Mutating a minibinder against a phage tail assembly protein

A histidine, set on a loop between a proline and a cysteine, marks the binding site on this target, a phage tail assembly protein from Chloroflexota. The site also takes in the flanking strands and a group of helices. The binder has 78 residues, folded into four strands and a helix. All structures and outcomes here are computed, not measured.

Target sequence: MQTEFEFILPRGFVDEVGVVQQRGRMRLATALDEITAVNHPTVQTNPAYLPILLLSRVITQLGTISPLLPRHLENLFAADMSYLQDLYLRLNSGDAIHMQTICPHCTHQFILQVAPLGN

Starting binder: SNEERSTLEFVLDGVKIKVELVLTALEGGMLRATIKVTATRPSGTRDVKEVEVEVPHHHLPLVVEEAIRKAVAELLAQ

Predicted structure:
Amino acid sequence: MQTEFEFILPRGFVDEVGVVQQRGRMRLATALDEITAVNHPTVQTNPAYLPILLLSRVITQLGTISPLLPRHLENLFAADMSYLQDLYLRLNSGDAIHMQTICPHCTHQFILQVAPLGN
Amino acid sequence: SNEERSTLEFVLDGVKIKVELVLTALEGGMLRATIKVTATRPSGTRDVKEVEVEVPHHHLPLVVEEAIRKAVAELLAQ
Repeated sequence: MQTEFEFILPRGFVDEVGVVQQRGRMRLATALDEITAVNHPTVQTNPAYLPILLLSRVITQLGTISPLLPRHLENLFAADMSYLQDLYLRLNSGDAIHMQTICPHCTHQFILQVAPLGN
Repeated sequence: SNEERSTLEFVLDGVKIKVELVLTALEGGMLRATIKVTATRPSGTRDVKEVEVEVPHHHLPLVVEEAIRKAVAELLAQ
């Protein structure tokens, strides 16, 4: 079973030597990844930080950055952050119950996993 | 408009679940997500969980999804 996937960021970022970086890799999340991120003290006081922590755990390569730290994700363009969140959801979707919704700011439609399929 | 409403009903483990999501556009690219989950059991027992979070709209998918999943899981566990 494939557990790690390459991606290309829509915008990318300029690294320390002036090169635009767009390539990376993301692995499948485990239950531990999700439990650890959700229970992190920063997320409990600031829920908006959850994507940063989840993505920092599962992104195994982001351009030439080594080691990858949450602050590197903080510096991504908003379009790249949205792309990575969508990729996370698509890769980690199992058999699940989904709900469709629309962002009132940008009118983009997205799909949320709200529960696992039952037995 | 500055508000989007979404509703979903399903049955899981014999429990009827209703999820109501209201997304409200706030200033500065912020969103308020208001989540109401209602569980109705075969006995007729009804439990409700309400959650509200505010996030930048670009962070919406993961934050809102996790809040809904947690509320559904908590109601199913009762």

Each trial mutates the parent, meaning the best binder so far, and is judged against it.

Q: Is the L23Q, P61Y variant a weaker or stronger partner for the target?

A: Weaker, by prediction. In the parent, Leu23 on the second strand rests against target Thr101 and Pro104, while Pro61 in the helix grazes target Gln85, Leu89 and Leu112. The variant cannot be placed reliably on the target, so its contacts are unknown, and neither mutation can be blamed alone.

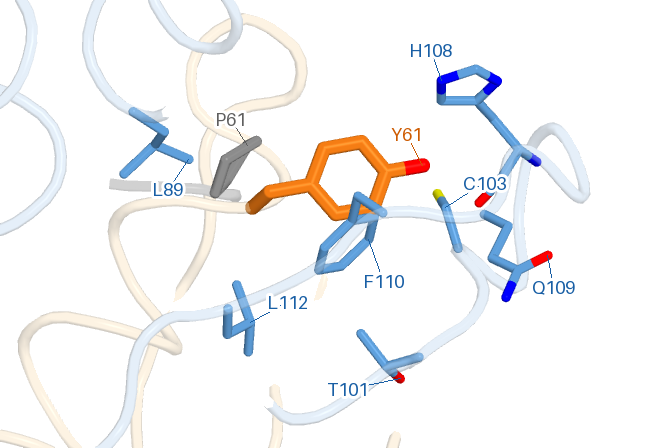
P61Y laid onto the parent's pose near target Leu89, Phe110 and Leu112, with the old side chain gray, the new one orange and target residues blue. Here and below, any dashes link polar atoms that lie close in one sampled model; the description keeps to bonds found in a majority of the models.

Q: Give a verdict on E4A: tighter, looser, or the same binding?

A: About the same, as modelled. Binder Glu4, on the first strand, lies against target Ile102 and Pro104, whereas alanine only brushes Ile102. Those contacts seem to matter little, and the parent stays.

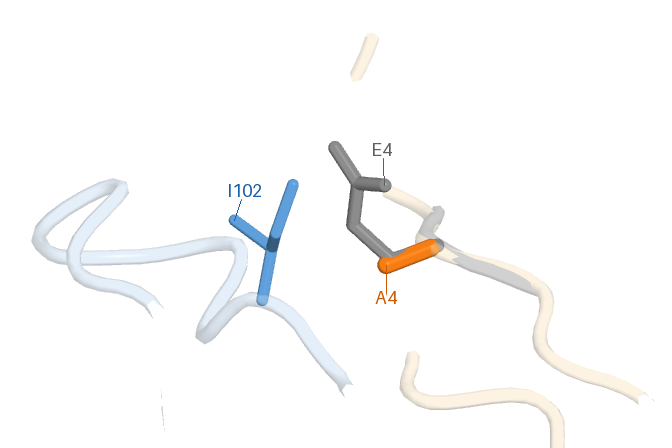
E4A beside target Ile102, with the parent laid onto the new pose.

Q: Does T7W improve binding, or is it a liability?

A: Neither; it is predicted to be neutral and is not kept. Threonine and tryptophan alike only skim target Met99 from the first strand. Binder Leu21 gains contact with Met99, to no evident benefit.

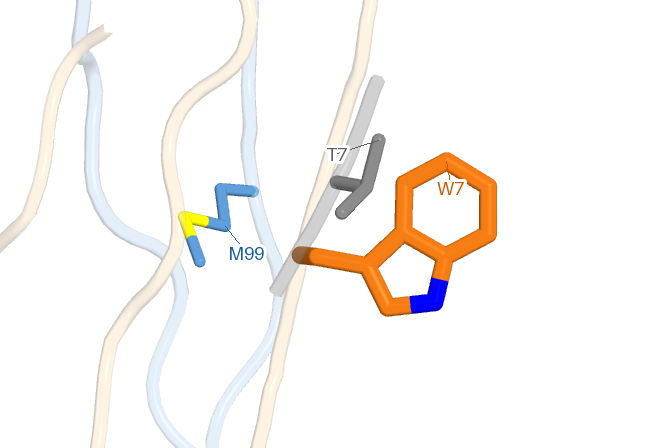
T7W beside target Met99.

Q: Would one expect the A25N variant to bind less well than the parent?

A: No, comparable binding is expected. Binder Ala25, on the second strand, sits against target Pro104 and His105, and asparagine adds hydrogen bonds to their backbone. However, the pose shifts, and among other changes binder Met30 loses its backbone hydrogen bond to target His105. Gains and losses may cancel, and Ala25 stays.

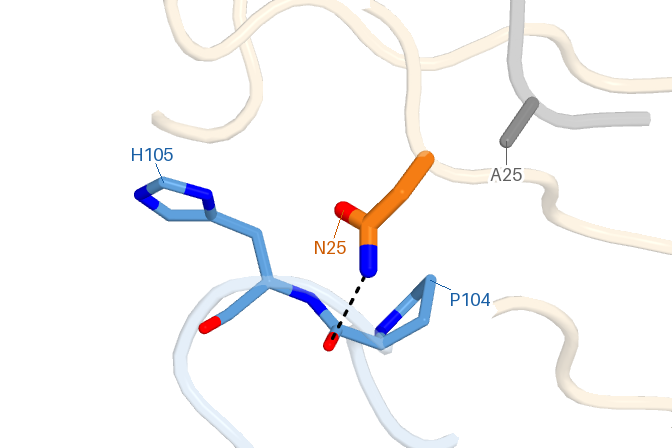
A25N beside target Pro104 and His105.

Q: What does E65S do to affinity for the target?

A: It raises predicted affinity greatly. Binder Glu65, in the helix, contacts target Leu112 and Gln113 and hydrogen bonds to the Gln113 backbone. Serine keeps that bond and gives up Leu112. Binder His58, His59 and Leu62 gain contacts with target Met81, Ile52 and Leu54 respectively, although binder Val19 and Leu60 lose contacts. A small, uncharged side chain probably lets the helix settle closer to the target's helices. This variant becomes the parent.

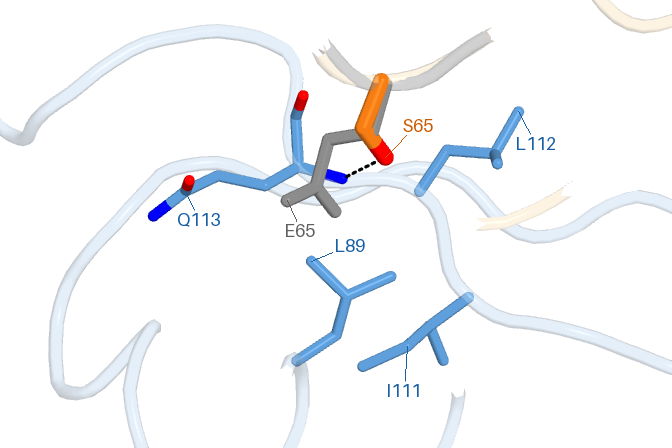
E65S near target Leu89, Leu112 and Gln113.

Q: Is binding better after V72I, or not?

A: No, it is predicted to be worse. Binder Val72, farther along the helix, lightly touches target Val114 and Ala115. Isoleucine presses on Val114, and binder Arg69 gains a hydrogen bond to the backbone of target Gln113. These added contacts do not explain the decline, and valine stays.

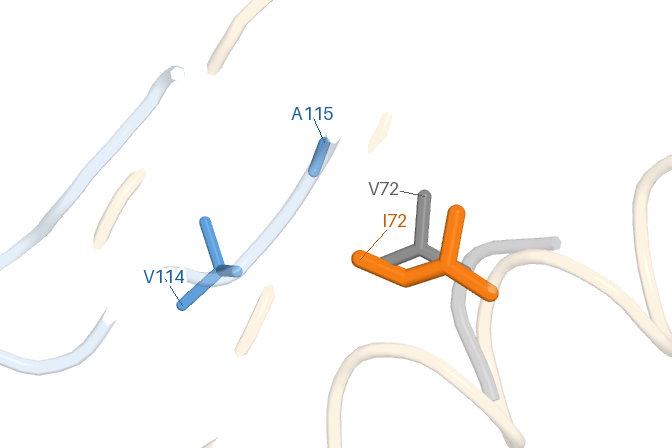
V72I beside target Val114 and Ala115.

Q: Is the L26V, E66F variant a weaker or stronger partner?

A: Stronger, the prediction suggests. Binder Glu66, in the helix, lies against the nonpolar target residues Val38 and Leu50. Phenylalanine keeps both and reaches target Glu34, Leu54 and Tyr88, while binder Arg69 gains a salt bridge with Glu34. A ring plausibly suits this greasy patch better than a negative charge near another glutamate. On the second strand, binder Leu26 only grazes target His105, whereas Val26 makes a backbone hydrogen bond to it. Either mutation could be responsible, and both are carried forward.

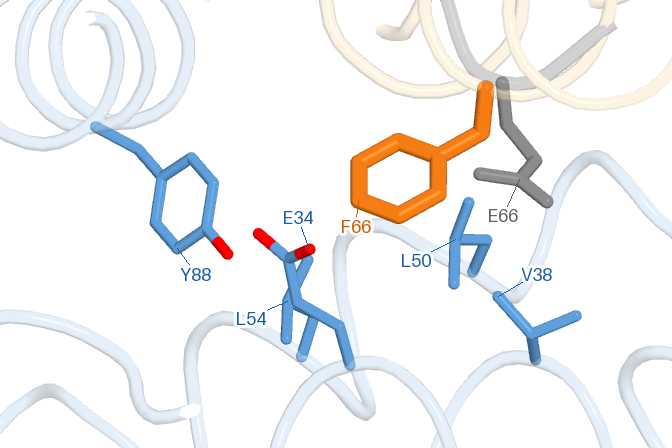
E66F among target Glu34, Val38, Leu50, Leu54 and Tyr88.

Q: Give a verdict on V19W: tighter, looser, or the same?

A: Looser, as computed. Binder Val19, on the second strand, touches target Met99, and tryptophan extends to Val114 as well. However, binder Leu8 and Leu23 lose contact with target Met99 and Thr101 respectively, and binder Ser6 loses its hydrogen bond to the backbone of target Gln100. The bulky ring may disturb the fit of the strands. The parent stays.

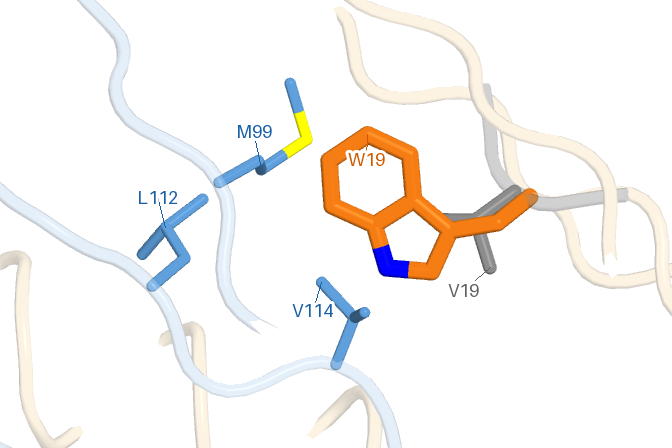
V19W near target Met99, Leu112 and Val114.

Q: Does L31A improve binding, or is it a liability?

A: It improves predicted binding. Binder Leu31, on the third strand, leans on target Cys103, Pro104 and His105, while alanine scarcely reaches that loop. Some contacts elsewhere disappear too, so the contacts do not explain the gain, though relief of crowding is possible. L31A joins the parent.

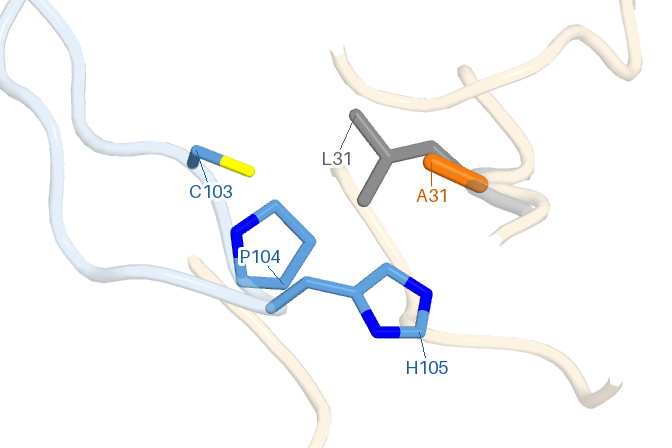
L31A beside target Cys103, Pro104 and His105.

Q: Would one expect the L60F, V72I variant to bind less well than the parent?

A: Yes, far weaker binding is expected. Binder Leu60, early in the helix, touches target Phe110. Phenylalanine also meets target Thr101 and Cys103, while binder His57 loses target Cys106. Binder Ile72 again presses on target Val114. V72I was already unfavorable in an earlier parent, and the ring may add crowding, but their shares cannot be separated. Neither is kept.

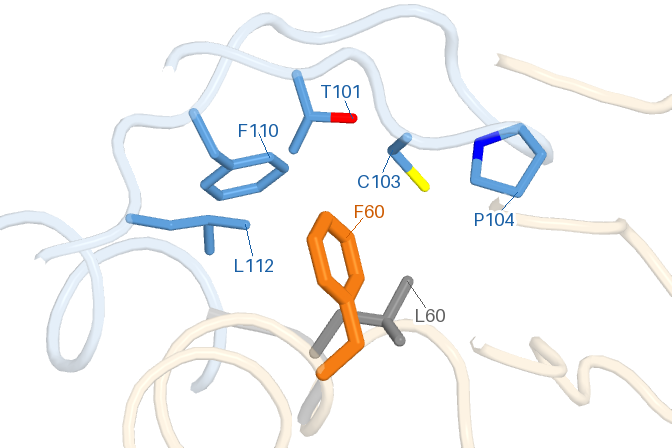
L60F near target Thr101, Cys103 and Phe110.

Q: What do E4M and L62Q together do to affinity?

A: They lower predicted affinity sharply. Binder Leu62, in the helix, nestles among target Pro51, Leu54, Leu55, Gln85, Tyr88 and Leu89. Glutamine keeps the backbone hydrogen bond to Gln85 but loses Leu55 and Leu89. At binder position 4, methionine keeps target Ile102 and adds Pro104. A polar amide in a largely hydrophobic pocket is the likelier cause, although this pair does not isolate it. Both are dropped.

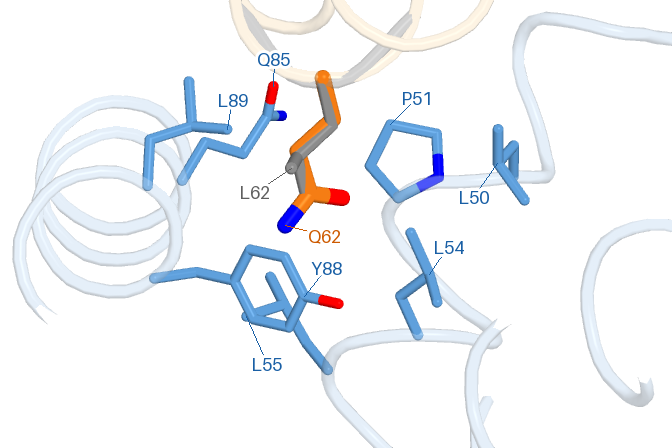
L62Q among target Pro51, Leu54, Leu55, Gln85, Tyr88 and Leu89.

Q: Is binding better after M30Q, or not?

A: Not better; it is essentially unchanged in the prediction. Binder residue 30, on the third strand, bonds to target His105 through its backbone, which methionine and glutamine can do alike. Met30 stays.

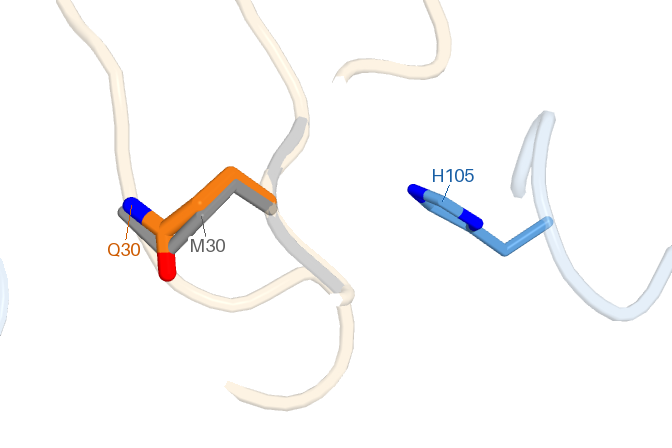
M30Q beside target His105.

Q: Is the L62M variant a weaker or stronger partner?

A: Weaker, as modelled. Methionine retains most contacts of binder Leu62 but, like glutamine, loses target Leu89. Hydrophobic character alone seems insufficient, and the pocket may prefer the branched shape of leucine, which stays.

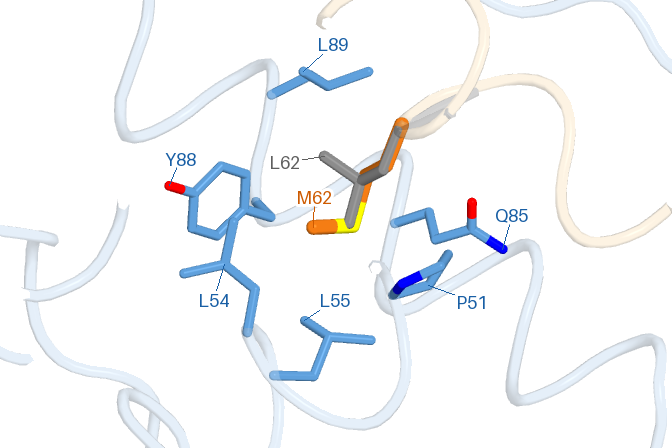
L62M among target Pro51, Leu54, Leu55, Gln85, Tyr88 and Leu89.

Q: Give a verdict on V63H: tighter, looser, or the same?

A: Much looser, by prediction. Binder Val63, in the helix, rests against target Pro47 and Pro51. Histidine gains a hydrogen bond to the Pro47 backbone but loses Pro51. A compact nonpolar side chain probably fits these proline rings better, and valine is retained.

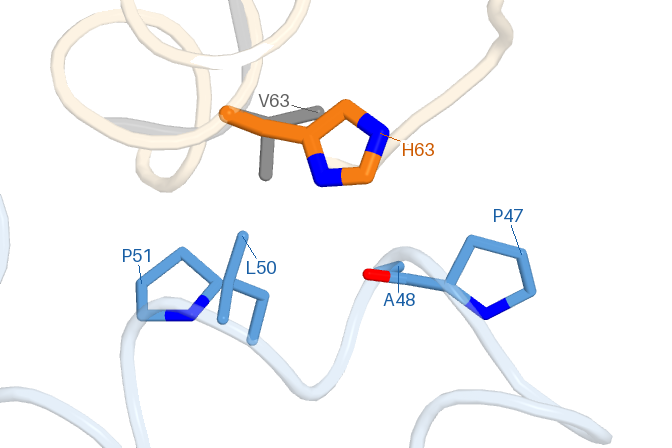
V63H near target Pro47, Ala48, Leu50 and Pro51.

Q: Does the H59W, V64W pair improve binding, or is it a liability?

A: It is predicted to be a serious liability. In the parent's helix, His59 hydrogen bonds to the backbone of target Ala48 and touches target Pro51, Ile52 and Met81, while binder Val64 meets target Leu112. No dependable placement emerges for the variant. The large rings may not fit, but neither can be singled out, and both are dropped.

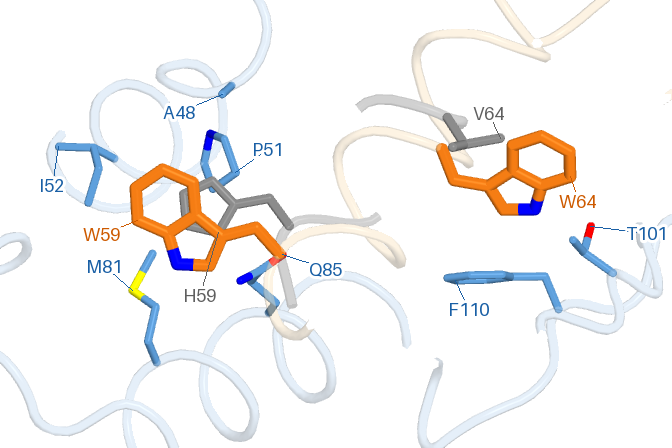
H59W and V64W with target Ala48, Pro51, Ile52, Met81 and Phe110.

Q: Would one expect the L23A variant to bind less well than the parent?

A: Yes, weaker binding is expected. Binder Leu23 spans target Thr101 and Pro104, whereas alanine reaches only Pro104. Binder His57 also loses target Cys106, though binder Val19 gains target Met99. The reach of leucine appears useful here, and it stays.

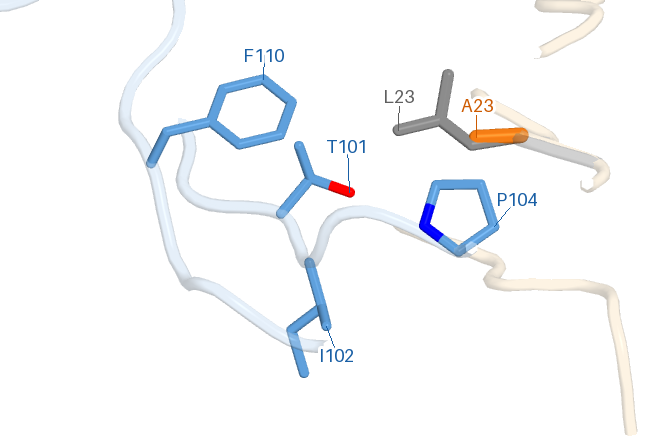
L23A near target Thr101, Ile102, Pro104 and Phe110.

The best design overall carries L26V, L31A, E65S and E66F. Its interface is modelled with confidence, and its predicted binding is far better than that of the starting binder.

Final binder: SNEERSTLEFVLDGVKIKVELVLTAVEGGMARATIKVTATRPSGTRDVKEVEVEVPHHHLPLVVSFAIRKAVAELLAQ

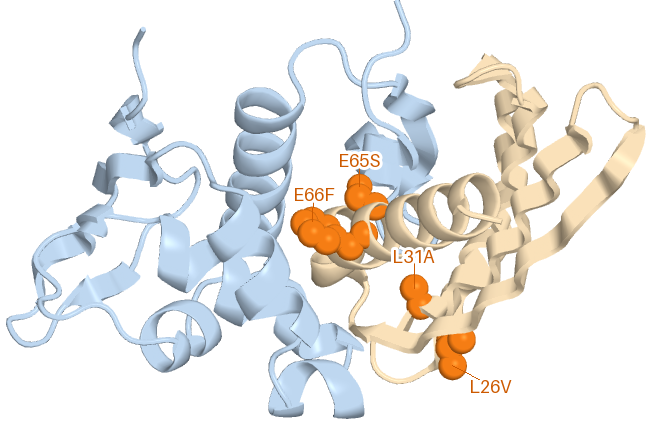
The whole final complex, with the target pale blue, the binder pale orange and side chains that differ from the start as orange spheres.

The predictions favor a binder whose helix fits closely between the target's helices and strands. On that helix they favor leucine at 62 for the hydrophobic pocket, compact valine at 63 against the prolines, and small, uncharged serine at 65 bonded to the backbone of target Gln113. Phenylalanine at 66 covers target Val38, Leu50 and Leu54, though its benefit is seen only together with valine at 26. Binder His59 and Arg69 supply polar links to target Ala48 and Glu34.

Around the target's His105 loop, the predictions favor leucine at binder position 23 and alanine at 31, with backbone hydrogen bonds from 26 and 30. Positions 4, 7, 25 and 30 tolerate the single mutations tried. The predictions disfavor extra bulk at 19, 63 and 72, and possibly at 59, 60, 61 and 64, where it was tried only in paired mutations. They also disfavor shortening binder Leu23 or trading Leu62 for an unbranched side chain.